# A helical minibinder at the strand face of a Heliorestis NUDIX hydrolase

A phenylalanine on one of the target's helices marked the binding site, beside a stretch of largely nonpolar strands and a loop near the C terminus. The target was a NUDIX hydrolase from Heliorestis, possibly a single domain of the protein, and the binder was a 63-residue minibinder that met it with two helices. All structures and binding effects described here came from computation, and none was measured.

Target sequence: MFRHRMRAAAILVNAQKQVLLIHHRHPRRQYHWLSPPGGGVEKGETIFEAAEREMLEECNLHCKAQKLLYVVEWLDEVRKIHHLELYIQVQYLAGTLQKGRDPEVDEKDQMIFDCFFMTEKEIRAAILPVYPTILRNQFWQDYERNFQNHQVYLGREVEEL

Starting binder: MSIRKEIANALADALYKFRNNKEAYNILFKYFYLFMGSIDMSDEELREFLEKLKELRKELESQ

Modelled complex:
Amino acid sequence: MFRHRMRAAAILVNAQKQVLLIHHRHPRRQYHWLSPPGGGVEKGETIFEAAEREMLEECNLHCKAQKLLYVVEWLDEVRKIHHLELYIQVQYLAGTLQKGRDPEVDEKDQMIFDCFFMTEKEIRAAILPVYPTILRNQFWQDYERNFQNHQVYLGREVEEL
Amino acid sequence: MSIRKEIANALADALYKFRNNKEAYNILFKYFYLFMGSIDMSDEELREFLEKLKELRKELESQ
């Protein structure tokens, strides 16, 4: 029987058409990737509240959640985990971008290596894997259409290794 | 537009609309989970799901 894990992630695009991404690093495996800020949905909070909280925790930014943009799932058949990734549009309100830190983890074991804004061109040219993979393609068309009638459910995503 | 696309958009819109009403949000989120588990549903079954979702939203809006 599969257990469910749910992650709410925030999509923030600034006035220069750059999306905020976290450079994640596995501390003991030399595995790096880029993805929007996010984390687990806590008991009693909505996915929108989780996205707002994670932006403050990971990036020091106060944001207001707007709408659910994308749903991505993947199955870890070895561990029997059904992962659900929920991408929430957010609007910047206040704060200065500053990389977050997990206070319970030593500096060498921190998974957040860096955070920064990236353009479409930079994302398409990135050597590191970028998740969700729609950020390299259809995302920018959806953004230009103000997410009108876009594909919300993207199905099962395969990790690029 | 495919029926799955229509359902997903309707669910996303409803979740946002009711984000400040915990009871309504939780009911809609259960529908969202049912949709995620519906990978083998036929088009007819999906249309029925969409109609049930519309009826549910109407009920929640009237409260």
């Amino acid at each position: 029987m599969f257990r469910h894990r749910m992650r709410a992630a925030a999509i923030l695009v600034n006035a220069q058409k750059q999306v905020l991404l976290i450079h994640h690093r596995h501390p003991r495996r030399q595995y790096h990737w880029l993805s929007p800020p996010g984390g687990g949905v806590e008991k009693g909070e909505t996915i929108f509240e989780a996205a707002e909280r994670e932006m403050l925790e990971e990036c020091n930014l106060h944001c207001k959640a707007q709408k659910l943009l994308y749903v991505v799932e993947w199955l870890d058949e070895v561990r029997k985990i059904h992962h659900l990734e929920l991408y929430i549009q957010v609007q910047y309100l206040a704060g200065t971008l500053q990389k977050g830190r997990d206070p319970e983890v030593d500096e060498k074991d921190q998974m957040i290596f860096d955070c920064f804004f990236m353009t479409e061109k930079e994302i398409r040219a990135a050597i590191l894997p970028v998740y969700p993979t729609i950020l390299r393609n259809q995302f920018w068309q959806d953004y230009e259409r103000n997410f009108q009638n876009h594909q919300v459910y993207l199905g099962r995503e395969v990790e690029e290794l | 537009m495919s029926i799955r696309k229509e359902i997903a958009n309707a669910l996303a819109d409803a979740l946002y609309k009711f984000r400040n009403n915990k009871e309504a949000y939780n009911i809609l989120f259960k529908y969202f989970y049912l949709f995620m588990g519906s990978i083998d549903m036929s088009d007819e079954e999906l249309r029925e799901f969409l109609e049930k979702l519309k009826e549910l939203r109407k009920e929640l809006e009237s409260q």

Each mutant was compared with the parent sequence, meaning the best design up to that point. Substitutions always refer to the binder.

## The target's strands and the Phe48 patch

M36S shortened a helix 2 methionine that lay against target Val71, Glu73, Leu84 and Tyr153. The mutant's predicted engagement with the target faded sharply, and it was set aside. Serine reached only Leu84, which suggested that this position needed a long nonpolar side chain to cover the strands.

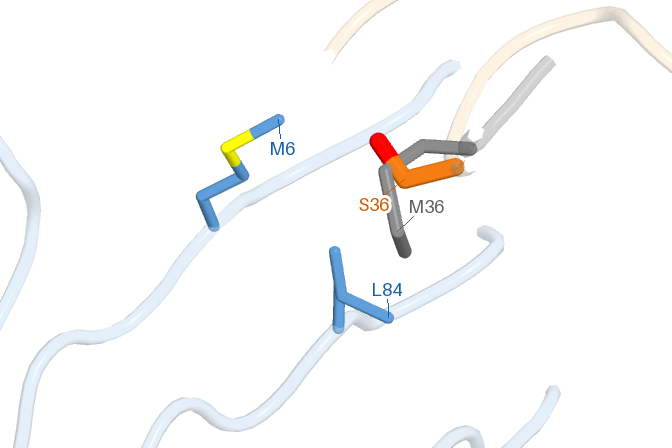
M36S near target Met6 and Leu84, with the old binder laid onto the new pose, the old side chain in gray, the new one in orange and target residues in blue. Each close-up shows one of several predicted models, with close polar atoms joined by dashes; the description keeps to bonds found in a majority of the models.

Y16W+M36S combined that substitution with a larger ring at binder Tyr16, which rested on target Phe48, Gln66 and Lys67 from helix 1. Predicted affinity decreased greatly, and the parent sequence was kept. The mutant could not be placed reliably on the target. Because M36S had been damaging alone, the result said little about tryptophan.

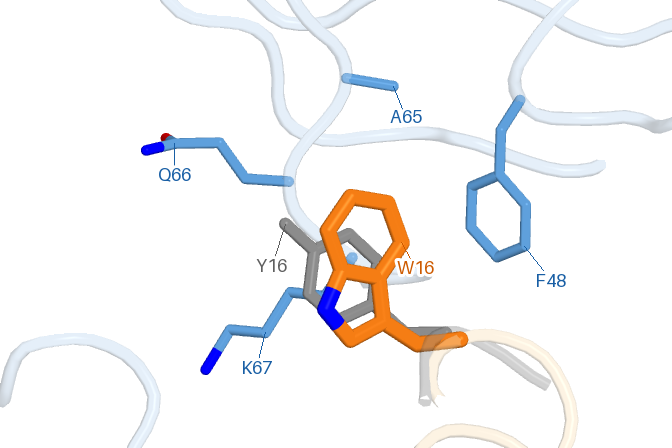
Y16W beside target Phe48, Ala65, Gln66 and Lys67.

F32L+I39M changed binder Phe32, which sat on target Leu68, Val71 and Leu86, and loop residue Ile39, which had no stable contact. The pair was a predicted improvement for binding and became the parent sequence. Leu32 met target Met6, Leu84 and Leu86, Met39 reached target His82, and binder Met36 left Val71. A smaller residue at 32 may have let helix 2 settle differently, although this mutant could not divide the credit.

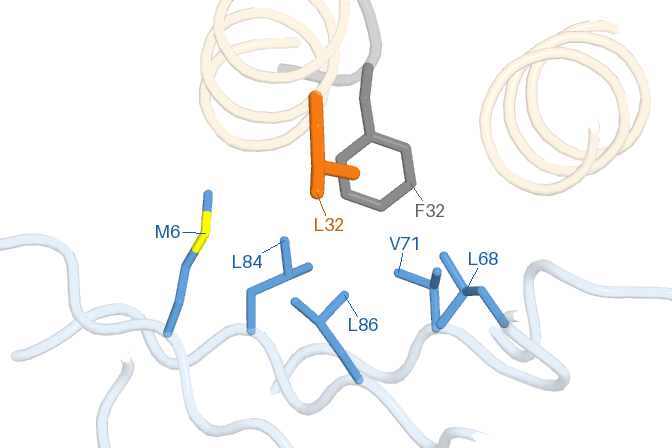
F32L among target Met6, Leu68, Val71, Leu84 and Leu86.

Y16W was next made alone, replacing the tyrosine on target Phe48, Gln66 and Lys67. Modelled engagement intensified, and the substitution was carried forward. Tryptophan kept those partners and added target Ala65, while binder Phe35 gained target Leu84. The broader ring probably covered more of the patch, outweighing some contacts lost earlier in helix 1.

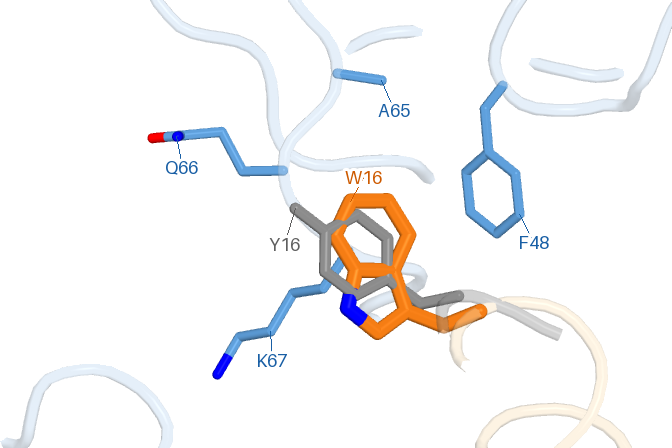
Y16W with target Phe48, Ala65, Gln66 and Lys67.

M36S was retested in this parent sequence, where the methionine touched target His4, Met6, His82, His83 and Leu84. Predicted affinity again decreased steeply, and methionine stayed. Ser36 kept Leu84 and formed a backbone hydrogen bond to His82, which apparently could not make up for the lost packing.

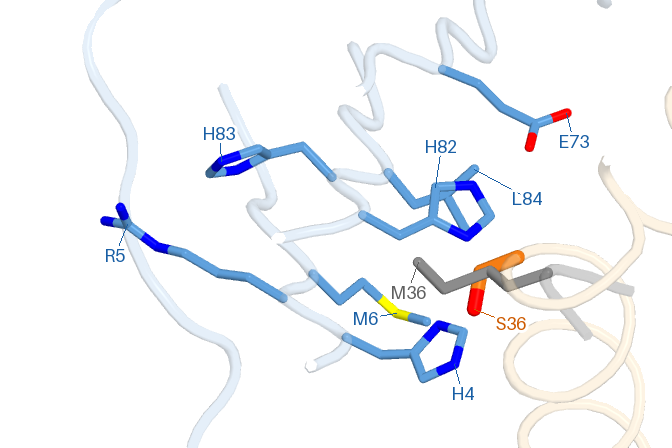
M36S near target His4, Arg5, Met6, Glu73, His82, His83 and Leu84.

## Around target Tyr153 and His4

R4G+F29Y altered binder Arg4, which formed a salt bridge with target Glu73 and a hydrogen bond to Tyr153, and binder Phe29, which lay on target Met6 and Ile47. The pair was a predicted setback for binding and was dropped. Gly4 made no lasting contact, whereas Tyr29 kept both partners. Losing arginine's polar bonds, or placing glycine in a helix, could explain the decline, but a cost from the new hydroxyl was not excluded.

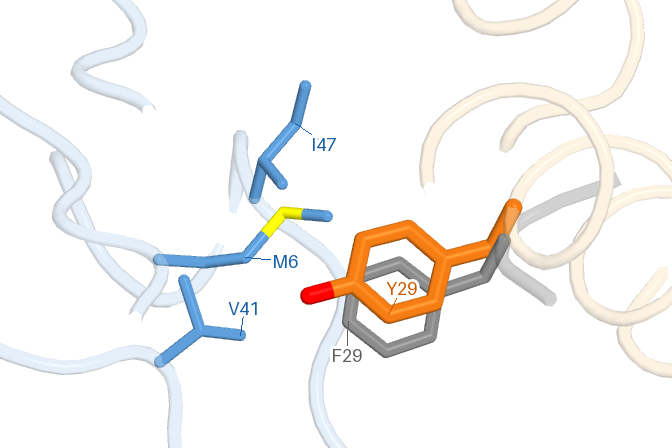
F29Y beside target Met6, Val41 and Ile47.

N9D put a negative charge on a binder asparagine that only grazed target Val152 and Tyr153. Computed engagement remained steady, and the parent sequence was unchanged. Aspartate was equally peripheral, so the charge probably stayed in solvent.

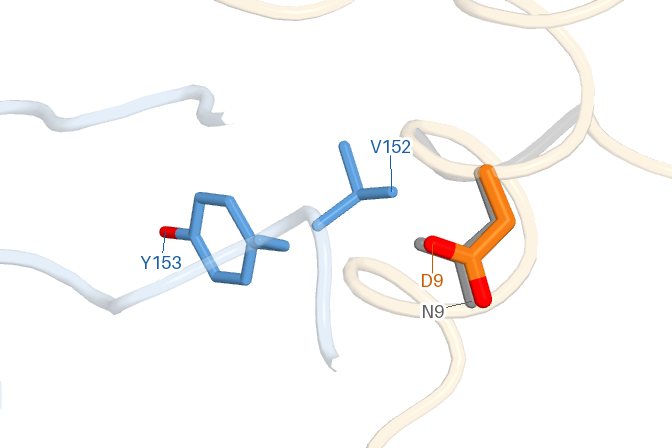
N9D near target Val152 and Tyr153.

Y33R+F35W replaced binder Tyr33, on target His4 and Met6, and binder Phe35, on target Leu84 and Tyr153. Predicted affinity decreased, and neither substitution was kept. Arg33 merely brushed Met6, while Trp35 added target Val71 to the existing partners. The added contact brought no net benefit, and either the positive charge or the bulkier ring could have been responsible.

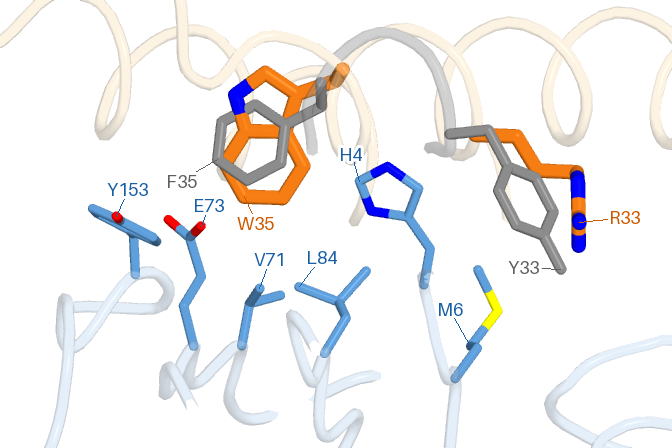
Y33R and F35W with target His4, Met6, Val71, Glu73, Leu84 and Tyr153.

G37K added a side chain at a helix 2 glycine that scarcely reached target His4. It was a neutral change for predicted binding and was not adopted. Lysine lay against His4, but binder Tyr33 lost His4 and Met6, so one contact may simply have been traded for others.

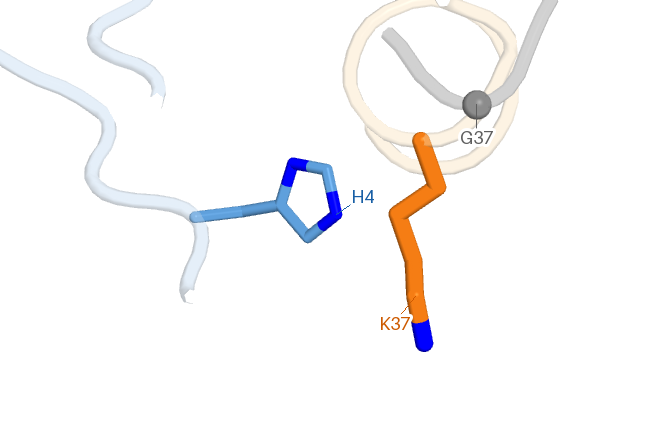
G37K beside target His4.

K5Q+G37K paired the same substitution near target His4 with a change at binder Lys5, which hydrogen-bonded to target Gln151 and packed against it and Tyr153. Modelled engagement held steady, leaving the parent sequence in place. Gln5 kept only Tyr153, and Lys37 again met His4. The bond to Gln151 seemed dispensable, as exposed polar contacts that compete with water often are.

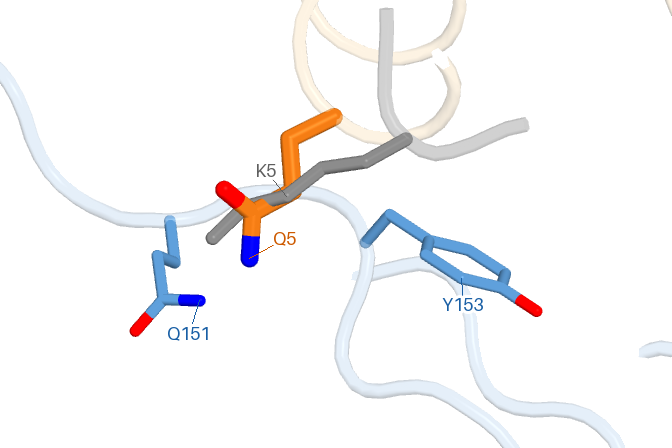
K5Q near target Gln151 and Tyr153.

## Helix 1 and the loop after helix 2

W16S+M39D removed the binder tryptophan covering target Phe48, Ala65, Gln66 and Lys67, and the methionine on target His82. Predicted affinity was maintained, and the parent sequence was retained. Ser16 touched Lys67 and hydrogen-bonded to the backbone of target Leu68. Asp39 formed a salt bridge with target Arg156, though it also lay near the like-charged Glu73. These polar bonds may have offset the lost packing, so a large ring at 16 appeared helpful without being essential.

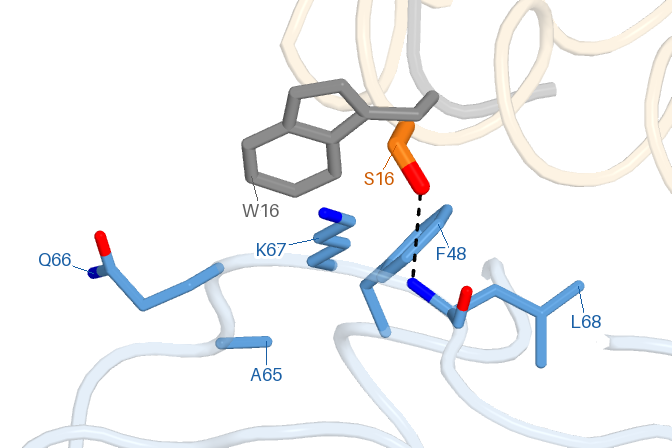
W16S with target Phe48, Ala65, Gln66, Lys67 and Leu68.

R4G+N9W removed the binder arginine bonded to target Glu73 and Tyr153 and enlarged Asn9, at the margin of target Val152 and Tyr153. The pair was a severe setback for predicted binding and was discarded. Trp9 packed against Val152, while Gly4 had no stable partner. Both mutants carrying R4G had fared poorly, which implicated the arginine, but R4G was never tested alone and the bulky tryptophan may have added to the loss.

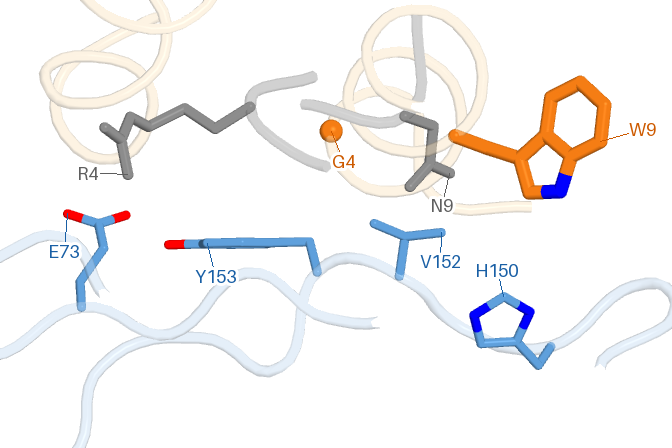
R4G and N9W near target Glu73, His150, Val152 and Tyr153.

A12D replaced a small helix 1 residue that rested on target Leu68. Predicted engagement faded drastically, and alanine was kept. No reliable bound arrangement emerged. A carboxylate pressed against leucine would lose its water without gaining a polar partner, a likely cause of the disruption.

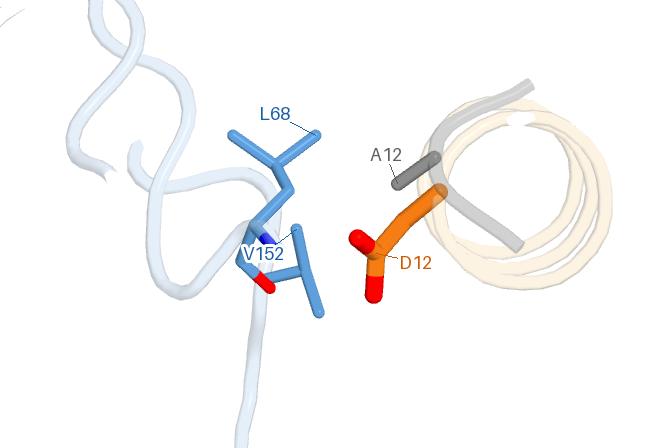
A12D beside target Leu68 and Val152.

## Helix 2 and target Met6

Y25N+L32K changed binder Tyr25, which lay on target Thr46 and hydrogen-bonded to the backbone of Ile47, and binder Leu32, on target Met6 and Leu84. Predicted affinity decreased greatly, and the mutant was rejected. Its position on the target was uncertain. Asparagine was probably too short to replace tyrosine, and lysine would have brought a charge into a nonpolar patch, but the two effects were not separated.

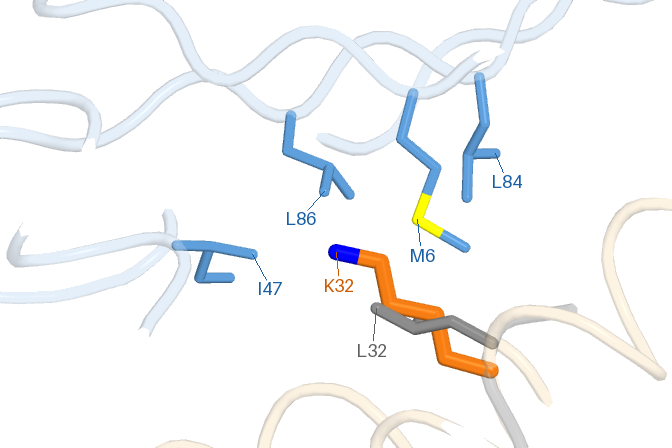
L32K near target Met6, Ile47, Leu84 and Leu86, with the mutant laid onto the earlier design's pose.

M36Y put an aromatic ring in place of the methionine touching target His4, Met6, His82, His83 and Leu84. It was a major setback for predicted binding and was not kept. Tyr36 hydrogen-bonded to the backbone of target Arg5 but lost Met6 and His83, and binder Phe35 left Leu84. Together with the serine results, this suggested that the site needed flexibility as well as length.

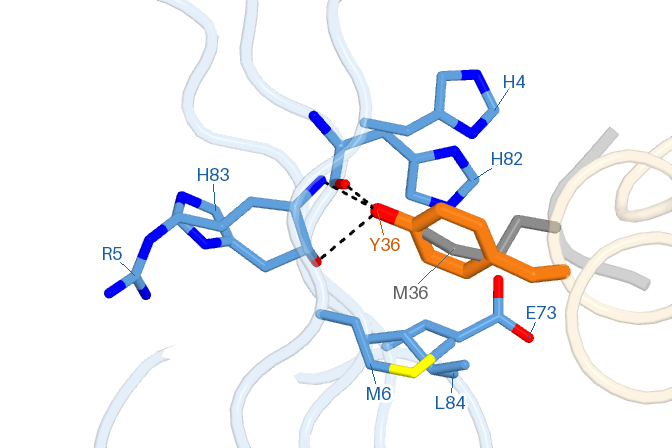
M36Y among target His4, Arg5, Met6, Glu73, His82, His83 and Leu84.

Y33E+G37K replaced the binder tyrosine on target His4 and Met6 and the glycine just within reach of His4. Modelled engagement intensified, and this mutant became the parent sequence. Glu33 only skimmed Met6, Lys37 packed against His4, and the backbone of binder Met36 hydrogen-bonded to target His4 and His82. G37K alone had been neutral, so the gain pointed to Y33E or to the combination. Glutamate and lysine four residues apart can pair and stabilize a helix, which may have helped seat this one.

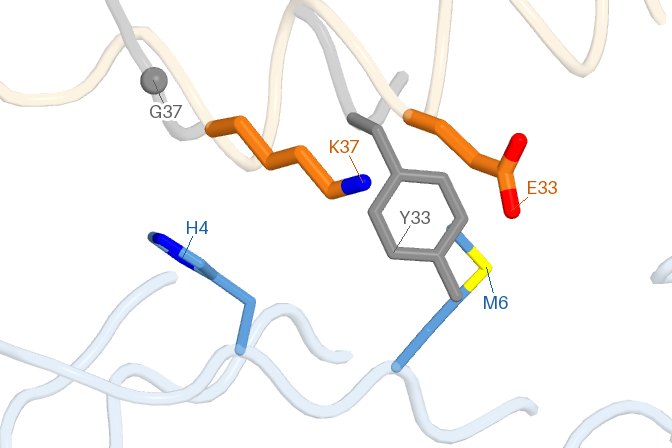
Y33E and G37K with target His4 and Met6.

L32F restored the original phenylalanine where leucine lay on target Met6 and Leu84. Predicted affinity decreased sharply, and leucine stayed. The ring added target Leu86, but binder Phe29 lost target Val41, and target His4 lost both its hydrogen bond to Met36 and its contact with Met39. The extra bulk probably displaced helix 2. This single substitution showed a preference for leucine over phenylalanine, at least in this background.

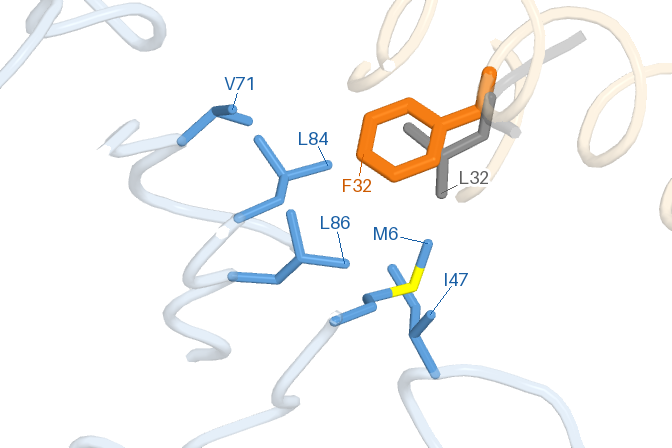
L32F among target Met6, Ile47, Val71, Leu84 and Leu86.

K22Q+F29V changed binder Lys22, which had no stable target contact, and binder Phe29, which spanned target Met6, Val41 and Ile47. The pair was a large setback for predicted binding, and the parent sequence stood. Gln22 stayed clear of the target, Val29 only grazed Met6, and binder Met36 and Met39 loosened their hold on target His4. Loss of the ring was the likelier cause, although it was not isolated.

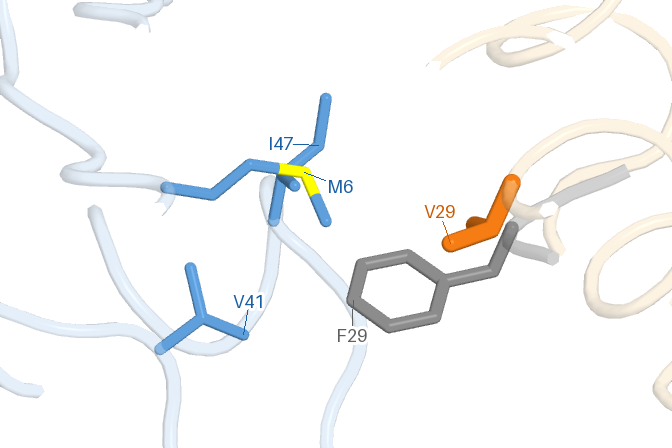
F29V near target Met6, Val41 and Ile47.

## The resulting interface

The best design carried Y16W+F32L+Y33E+G37K+I39M. It was predicted to bind far better than the starting binder, with a confidently modelled interface.

Final binder: MSIRKEIANALADALWKFRNNKEAYNILFKYLELFMKSMDMSDEELREFLEKLKELRKELESQ

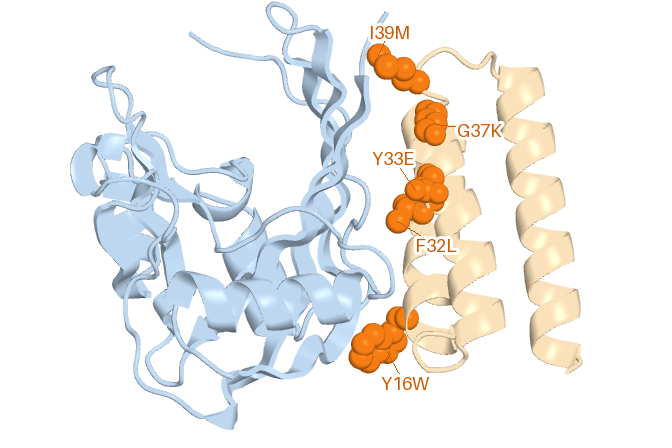
The whole final complex, with the target in pale blue, the binder in pale orange and side chains that differ from the start as orange spheres.

The predictions favored closely fitted nonpolar side chains on helix 2, facing target Met6 and Leu84. Single substitutions supported flexible methionine at binder position 36 and leucine at 32. Paired substitutions gave less direct support for Phe29 against target Met6, Val41 and Ile47, Tyr25 at Thr46 and Ile47, and Phe35 on Leu84 and Tyr153.

On helix 1, the models favored a small nonpolar residue at 12 against target Leu68 and, more tentatively, Arg4 bonded to target Glu73 and Tyr153. Tryptophan outperformed tyrosine at 16 beside target Phe48, though serine was tolerated when accompanied by Asp39. The margins accepted polar residues, including Gln5 and Asp9, and benefited from Glu33 together with Lys37 near target His4.

The predictions argued against charge at 12 and probably at 32, serine or tyrosine at 36, phenylalanine at 32, and probably a short side chain at 29 or glycine at 4. A larger residue that gained a contact of its own could still lower predicted binding when its neighbors lost theirs.